Client: What does the starting design look like against its target, the probable Fe(2+)-trafficking protein from Cellvibrio japonicus?

Target: MARMVFCRKYKQQLEGLDFPPYPGAKGQDLFDNVSKKAWQEWMAHQTMLINEKRLNVMDMGTKVYLTEQMHKFLSGEGYDQADGYVPPSNQ

Starting minibinder, 92 residues: MSEEEKRRRIRRRFRLALVQNIMFAMYALEEAASSSKSEEELRRKTKIIMEALPKLIKDAEELIEKKGAGLSLDELMRFMQKAFAKVIKELQ

Modelled complex:
Amino acid sequence: MARMVFCRKYKQQLEGLDFPPYPGAKGQDLFDNVSKKAWQEWMAHQTMLINEKRLNVMDMGTKVYLTEQMHKFLSGEGYDQADGYVPPSNQ
Amino acid sequence: MSEEEKRRRIRRRFRLALVQNIMFAMYALEEAASSSKSEEELRRKTKIIMEALPKLIKDAEELIEKKGAGLSLDELMRFMQKAFAKVIKELQ
Repeated sequence: MARMVFCRKYKQQLEGLDFPPYPGAKGQDLFDNVSKKAWQEWMAHQTMLINEKRLNVMDMGTKVYLTEQMHKFLSGEGYDQADGYVPPSNQ
Repeated sequence: MSEEEKRRRIRRRFRLALVQNIMFAMYALEEAASSSKSEEELRRKTKIIMEALPKLIKDAEELIEKKGAGLSLDELMRFMQKAFAKVIKELQ
């Protein structure tokens, strides 16, 4: 039986993660408040941001930036789009 | 699926696995720095994380190589999350 959480992004009960993805309070917050669906979408988006913006993942500035983008993305607000992303409407 | 599409999916999986394992290590190191009560504890946790990272990456890459374009994002993520959980338990 799947564990359900009230997903912060989608504002509804959705299947949660099987394990906290990170140690400590950050991992517990994600485990308690973020759906598997939203997390999978963030993982894909994060990888696209790094690739398209040519971010150096070994740099602390990149970690700070991605942490901020993770928060925005998982709350459903104001996250950056990948350089190569074309919204469905016009481009 | 065309061969070009298969290659693109495989490349995406490799990039995702690399990124996720590095970000896991960075968040784990951040947590170790903020939560450790002694220099000894910090060194222990840092050693665990840094020694685990190459194997975490290698194991994810081997899964991608074994399953190729048939590997779903969900399968890859579940595999890595299970590996991360073992590291998190060791850090406790």

Consultant: Binder helix 1 lies across the target's helices, including Met43, Gln46, Thr47 and Lys63, and reaches its Tyr22 and Pro23 loop. Binder helix 3 meets that loop and the target's Trp39 and Gln40. All structures and binding effects here are computed, not measured.

Client: Binder Asp74, in helix 3, hydrogen-bonds to target Gln40. What consequence does p.Asp74Trp have for binding?

Consultant: Predicted binding becomes far weaker. The tryptophan rests against target Gln40 and Met43, but the hydrogen bond goes and the binder shifts, probably to accommodate the bulky ring.

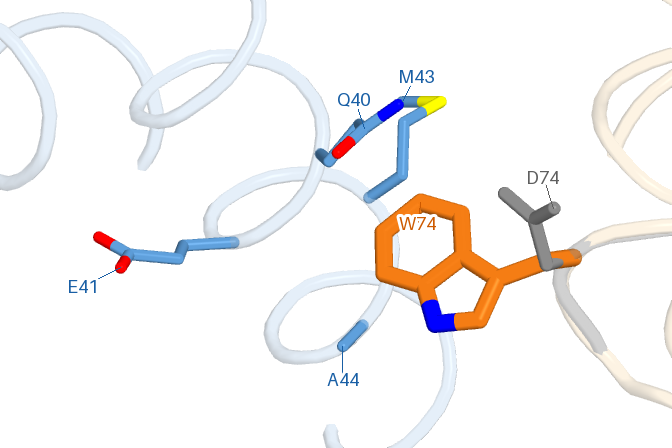
The p.Asp74Trp site, old binder overlaid on the new pose, with the old side chain gray, the new orange, and target residues including Gln40 and Met43 blue. Each close-up shows one of several predicted models, with close polar atoms joined by dashes; some don't hold up in repeat predictions, and the text doesn't count them.

Client: Binder Val19 touches target Gln46 and Ile50, binder Glu31 meets target Pro23 and Gly24, and binder Phe84 grazes target Pro21. Does combining p.Val19Gln, p.Glu31Phe and p.Phe84Trp gain or lose affinity?

Consultant: It loses a great deal of predicted affinity. The glutamine meets target Ile50 and Val57, the phenylalanine keeps the loop contacts, and the tryptophan finds no stable partner. The binder shifts, but no single substitution can be blamed.

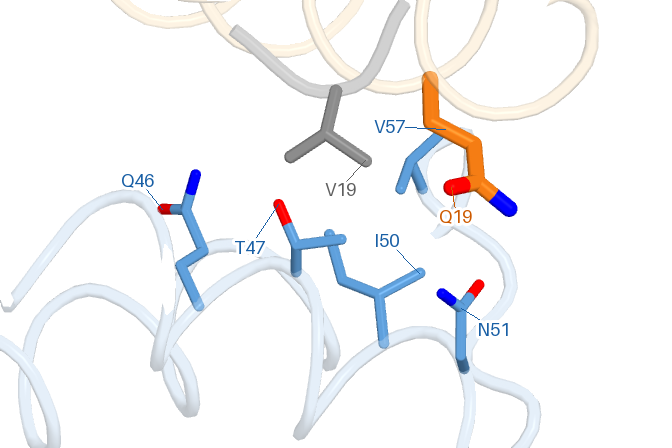
The p.Val19Gln site with target Gln46, Ile50 and Val57.

Client: Binder Ala28, in helix 1, sits against target Pro23. Is p.Ala28Phe favourable or unfavourable?

Consultant: Neither; it looks neutral in the prediction. The ring meets the same proline, so the extra bulk apparently adds little.

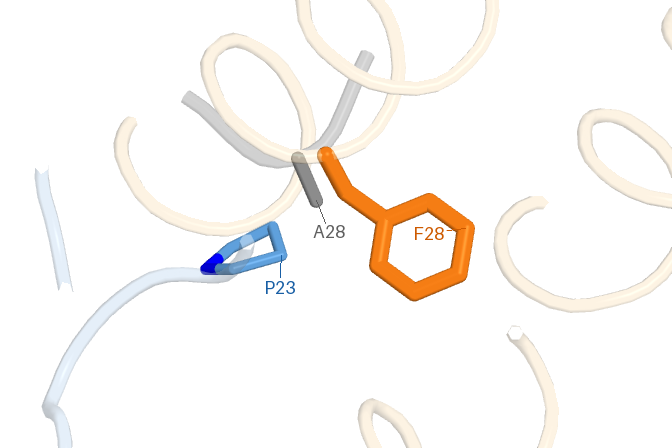
The p.Ala28Phe site with target Pro23.

Client: How does p.Val19Thr, at the valine beside target Gln46 and Ile50, fare against the parent sequence, our best so far?

Consultant: It is predicted to fare about equally. Threonine keeps the target Ile50 contact, plausibly because its branched shape resembles valine's.

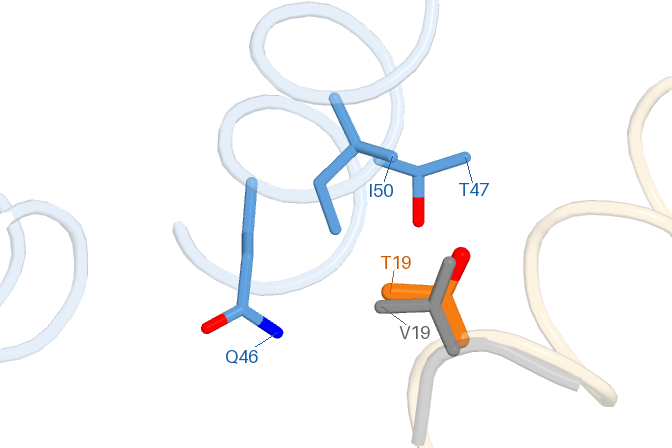
The p.Val19Thr site with target Gln46, Thr47 and Ile50.

Client: Binder Gln81, in helix 3, only brushes target Leu17, Asp18, Phe19 and Trp39. Say we introduce p.Gln81Leu: gain, loss or no real change?

Consultant: A slight predicted gain, and this candidate becomes the parent sequence. Leucine settles against target Leu17, Phe19 and Pro21, a nonpolar patch that probably suits it better than an amide.

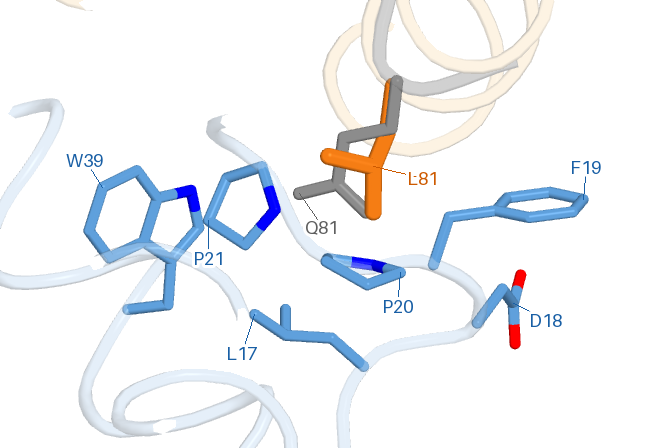
The p.Gln81Leu site with target Leu17, Phe19 and Pro21.

Client: Binder Arg9 hydrogen-bonds to the target's Gln91 backbone. Binder Tyr27 touches target Tyr22, Lys26 and Lys63 and hydrogen-bonds to Thr67, while binder Glu31 meets target Pro23 and Gly24. With p.Arg9Gln, p.Tyr27Val and p.Glu31Met, is binding tighter, looser or the same?

Consultant: Far looser, as predicted, with the binder's placement too uncertain to describe new contacts. Losing the well-connected tyrosine may contribute, but its effect is not isolated.

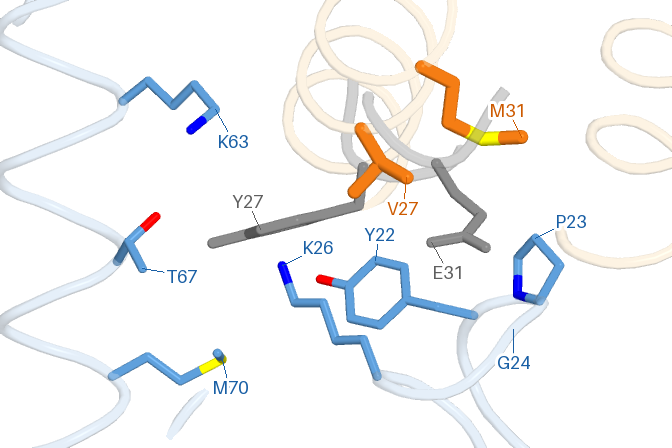
The p.Tyr27Val and p.Glu31Met sites with target Tyr22, Pro23, Lys63 and Thr67.

Client: Binder Met26, in helix 1, leans on target Lys63. What does p.Met26Trp do to binding?

Consultant: Modelled binding is essentially unchanged. Tryptophan touches target Met60 and Lys63 and hydrogen-bonds to the Val57 backbone, though losses elsewhere may offset this.

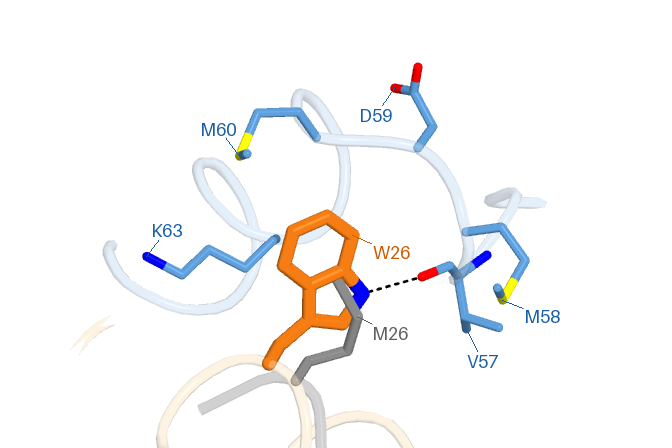
The p.Met26Trp site with target Val57, Met60 and Lys63.

Client: Does p.Glu31Asp, shortening the binder side chain against target Pro23 and Gly24, gain or lose affinity?

Consultant: Neither; predicted affinity holds. Aspartate keeps the charge and the target Pro23 contact, suggesting that reaching Gly24 matters little.

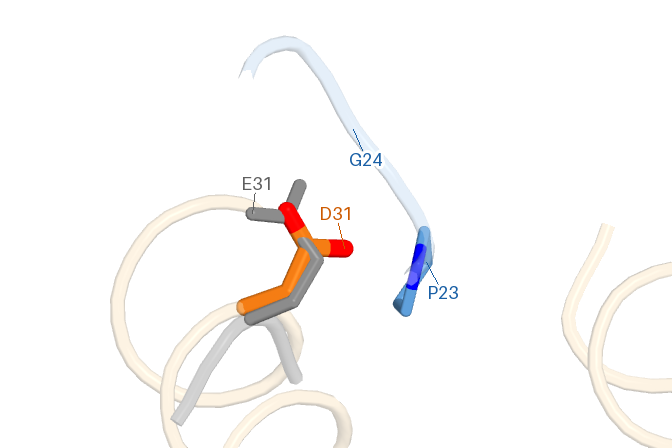
The p.Glu31Asp site with target Pro23 and Gly24.

Client: Binder Arg15 lies against target Thr47 and Asn51. Binder Gln20 touches target Met43 and hydrogen-bonds to Tyr22 and Gln46, and binder Tyr27 still bridges target Tyr22, Lys26, Lys63 and Thr67. Are p.Arg15Met, p.Gln20Leu and p.Tyr27Ser together favourable or unfavourable?

Consultant: Unfavourable, by prediction. Methionine scarcely reaches the target, leucine meets target Trp39 and Met43, and serine retains only target Tyr22. Lost hydrogen bonds and aromatic packing may share responsibility.

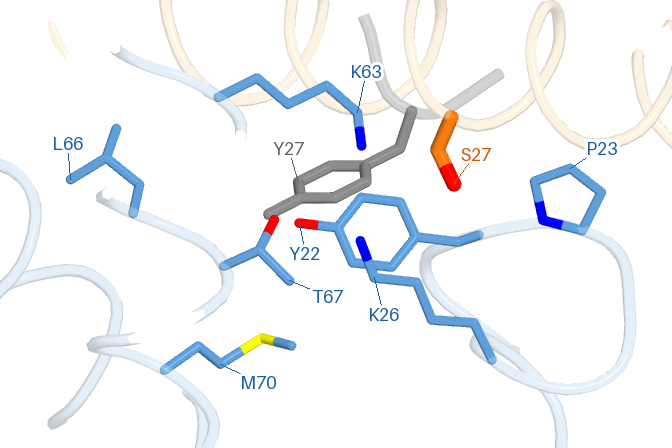
The p.Tyr27Ser site with target Tyr22, Lys26, Lys63 and Thr67.

Client: Binder Arg12, in helix 1, skims target Asn90 and Gln91. How does p.Arg12Phe fare against the parent sequence?

Consultant: It is predicted to fare better and is carried forward. The ring lies on target Ala44, Thr47 and Met48, probably burying helix surface that arginine leaves uncovered.

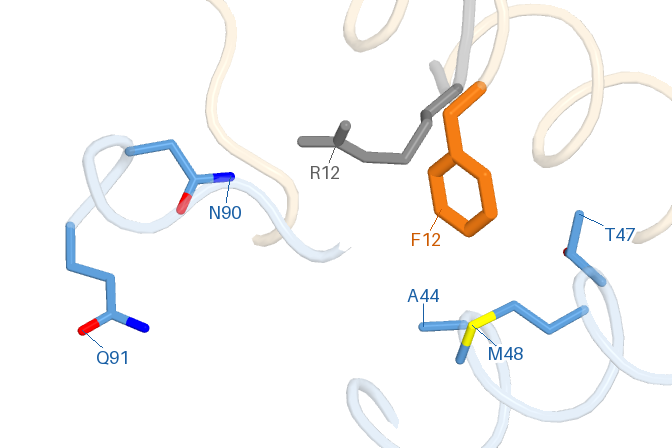
The p.Arg12Phe site with target Ala44, Thr47 and Met48.

Client: Binder Met23 contacts target Lys63 and Leu66. Suppose we make p.Met23Glu: gain, loss or no real change?

Consultant: No real change is predicted. Glutamate turns to target Gln46 and hydrogen-bonds there, perhaps compensating for the lost packing.

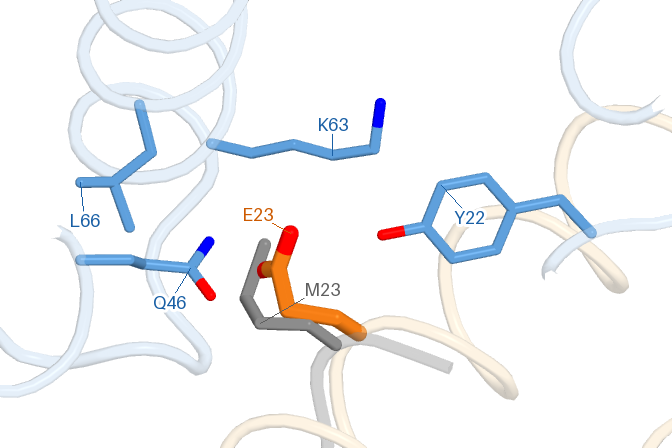
The p.Met23Glu site with target Gln46, Lys63 and Leu66.

Client: In this parent sequence, binder Glu31 still meets target Pro23 and Gly24. Your verdict on p.Glu31Asp here: tighter, looser or the same?

Consultant: About the same, as computed. Again only the target Pro23 contact remains, so the longer side chain seems dispensable.

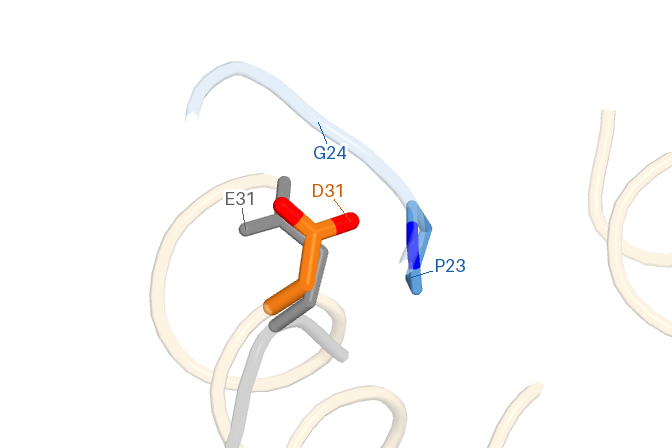
The p.Glu31Asp site beside target Pro23 and Gly24.

Client: Binder Arg15 now rests on target Thr47. What consequence does p.Arg15Ala have?

Consultant: Practically none for predicted binding. Alanine hardly reaches target Thr47 or Asn51, which suggests the arginine contributes little.

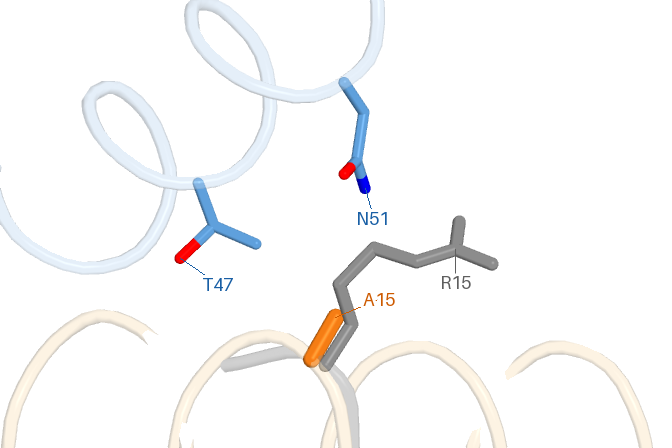
The p.Arg15Ala site with target Thr47 and Asn51.

Client: Binder Met77, in helix 3, nestles among target Lys36, Trp39, Gln40 and Met43. Does p.Met77Tyr gain or lose affinity?

Consultant: It loses predicted affinity heavily. Tyrosine keeps target Gln40 and Met43 and hydrogen-bonds to the Gln40 backbone, but gives up Lys36 and Trp39. A rigid ring probably fits this site less well than flexible methionine.

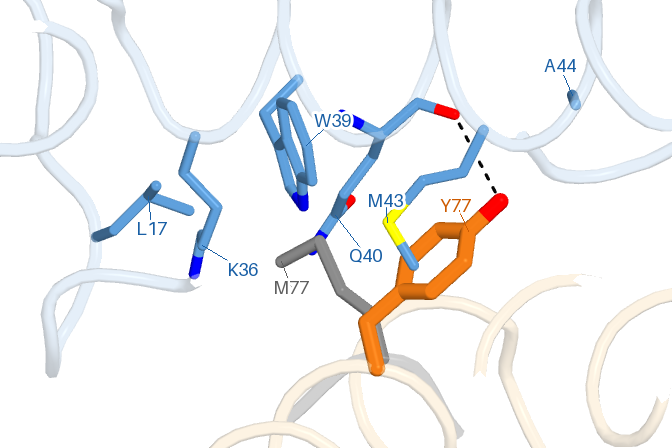
The p.Met77Tyr site with target Lys36, Trp39, Gln40 and Met43.

Client: Binder Arg15 touches target Thr47, binder Lys82 touches target Phe19, and binder Lys86 has no lasting contact. Say we combine p.Arg15Gln, p.Lys82Arg and p.Lys86Glu: gain, loss or no real change?

Consultant: A predicted gain, and all three enter the parent sequence. Glutamine hydrogen-bonds to target Asn51, the new arginine only grazes target Phe19, and glutamate has no steady partner. The hydrogen bond or the reduced positive charge could help, but their effects cannot be separated.

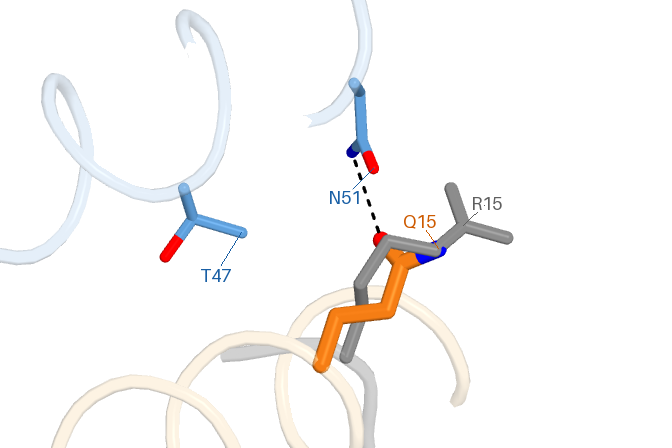
The p.Arg15Gln site with target Thr47 and Asn51.

Client: Binder Leu16 touches target Met43, binder Tyr27 retains its packing and its bond to target Thr67, and binder Phe84 brushes target Pro21. With p.Leu16Lys, p.Tyr27His and p.Phe84Leu, is binding tighter, looser or the same?

Consultant: About the same, as modelled. Lysine lies along target Met43 and Thr47 and hydrogen-bonds to the Gln91 backbone, while leucine just brushes target Pro21. Histidine keeps tyrosine's neighbours and hydrogen-bonds to target Lys26, so it may serve as a similar polar ring.

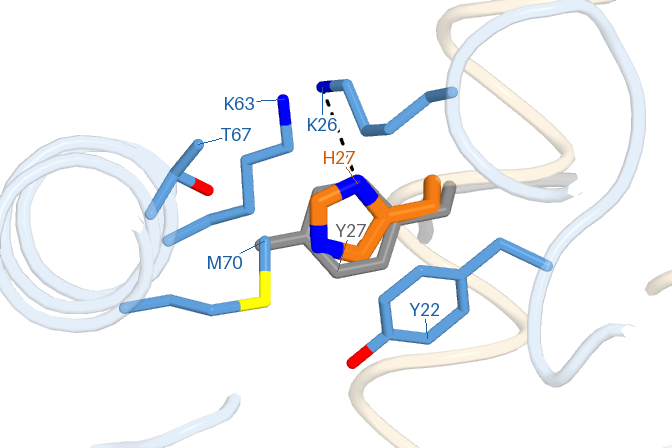
The p.Tyr27His site with target Tyr22, Lys26, Lys63 and Thr67.

Client: Binder Gln15, Gln20 and Tyr27 hydrogen-bond to target Asn51, Gln46 and Thr67, respectively. How does a candidate with p.Gln15Arg, p.Gln20Gly and p.Tyr27Met fare?

Consultant: About equally in the prediction, so the parent sequence stays. Arginine also bonds to target Asn51, glycine makes almost no contact, and methionine keeps only target Tyr22. The contacts do not readily explain why these losses are tolerated.

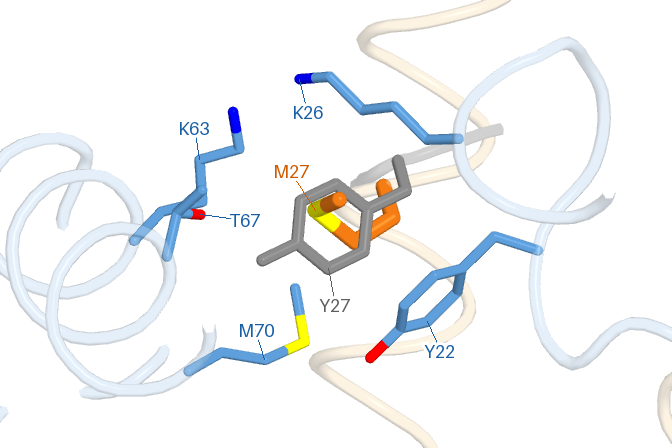
The p.Tyr27Met site with target Tyr22, Lys26, Lys63 and Thr67.

Client: Which candidate ranks best overall?

Consultant: The one carrying p.Arg12Phe, p.Arg15Gln, p.Gln81Leu, p.Lys82Arg and p.Lys86Glu. It is predicted to bind far better than the start, with a confidently modelled interface.

Its sequence: MSEEEKRRRIRFRFQLALVQNIMFAMYALEEAASSSKSEEELRRKTKIIMEALPKLIKDAEELIEKKGAGLSLDELMRFMLRAFAEVIKELQ

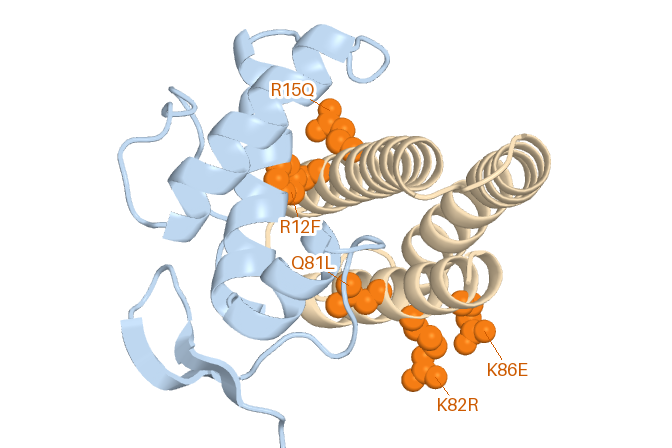
The final complex, with the target pale blue, the binder pale orange and side chains that differ from the start as orange spheres.

Client: What does this target want from a binder?

Consultant: The predictions favour nonpolar side chains on two patches: phenylalanine at binder position 12 against target Ala44, Thr47 and Met48 and, more modestly, leucine at binder position 81 against the target's Leu17 to Pro21 loop. Near target Gln40, they favour the binder's small, polar Asp74 and flexible Met77; avoid tryptophan at the first and tyrosine at the second.

Binder Gln15, Arg82 and Glu86 are supported only as a set. At binder position 27, tyrosine, histidine and methionine appear in comparable candidates, while the smaller valine and serine appear in poorer ones, always alongside other substitutions, so a sizeable side chain is the cautious choice. Binder positions 19, 23, 26, 28 and 31 tolerate the single substitutions tried without predicted benefit, so added bulk or a new hydrogen bond is not enough in itself.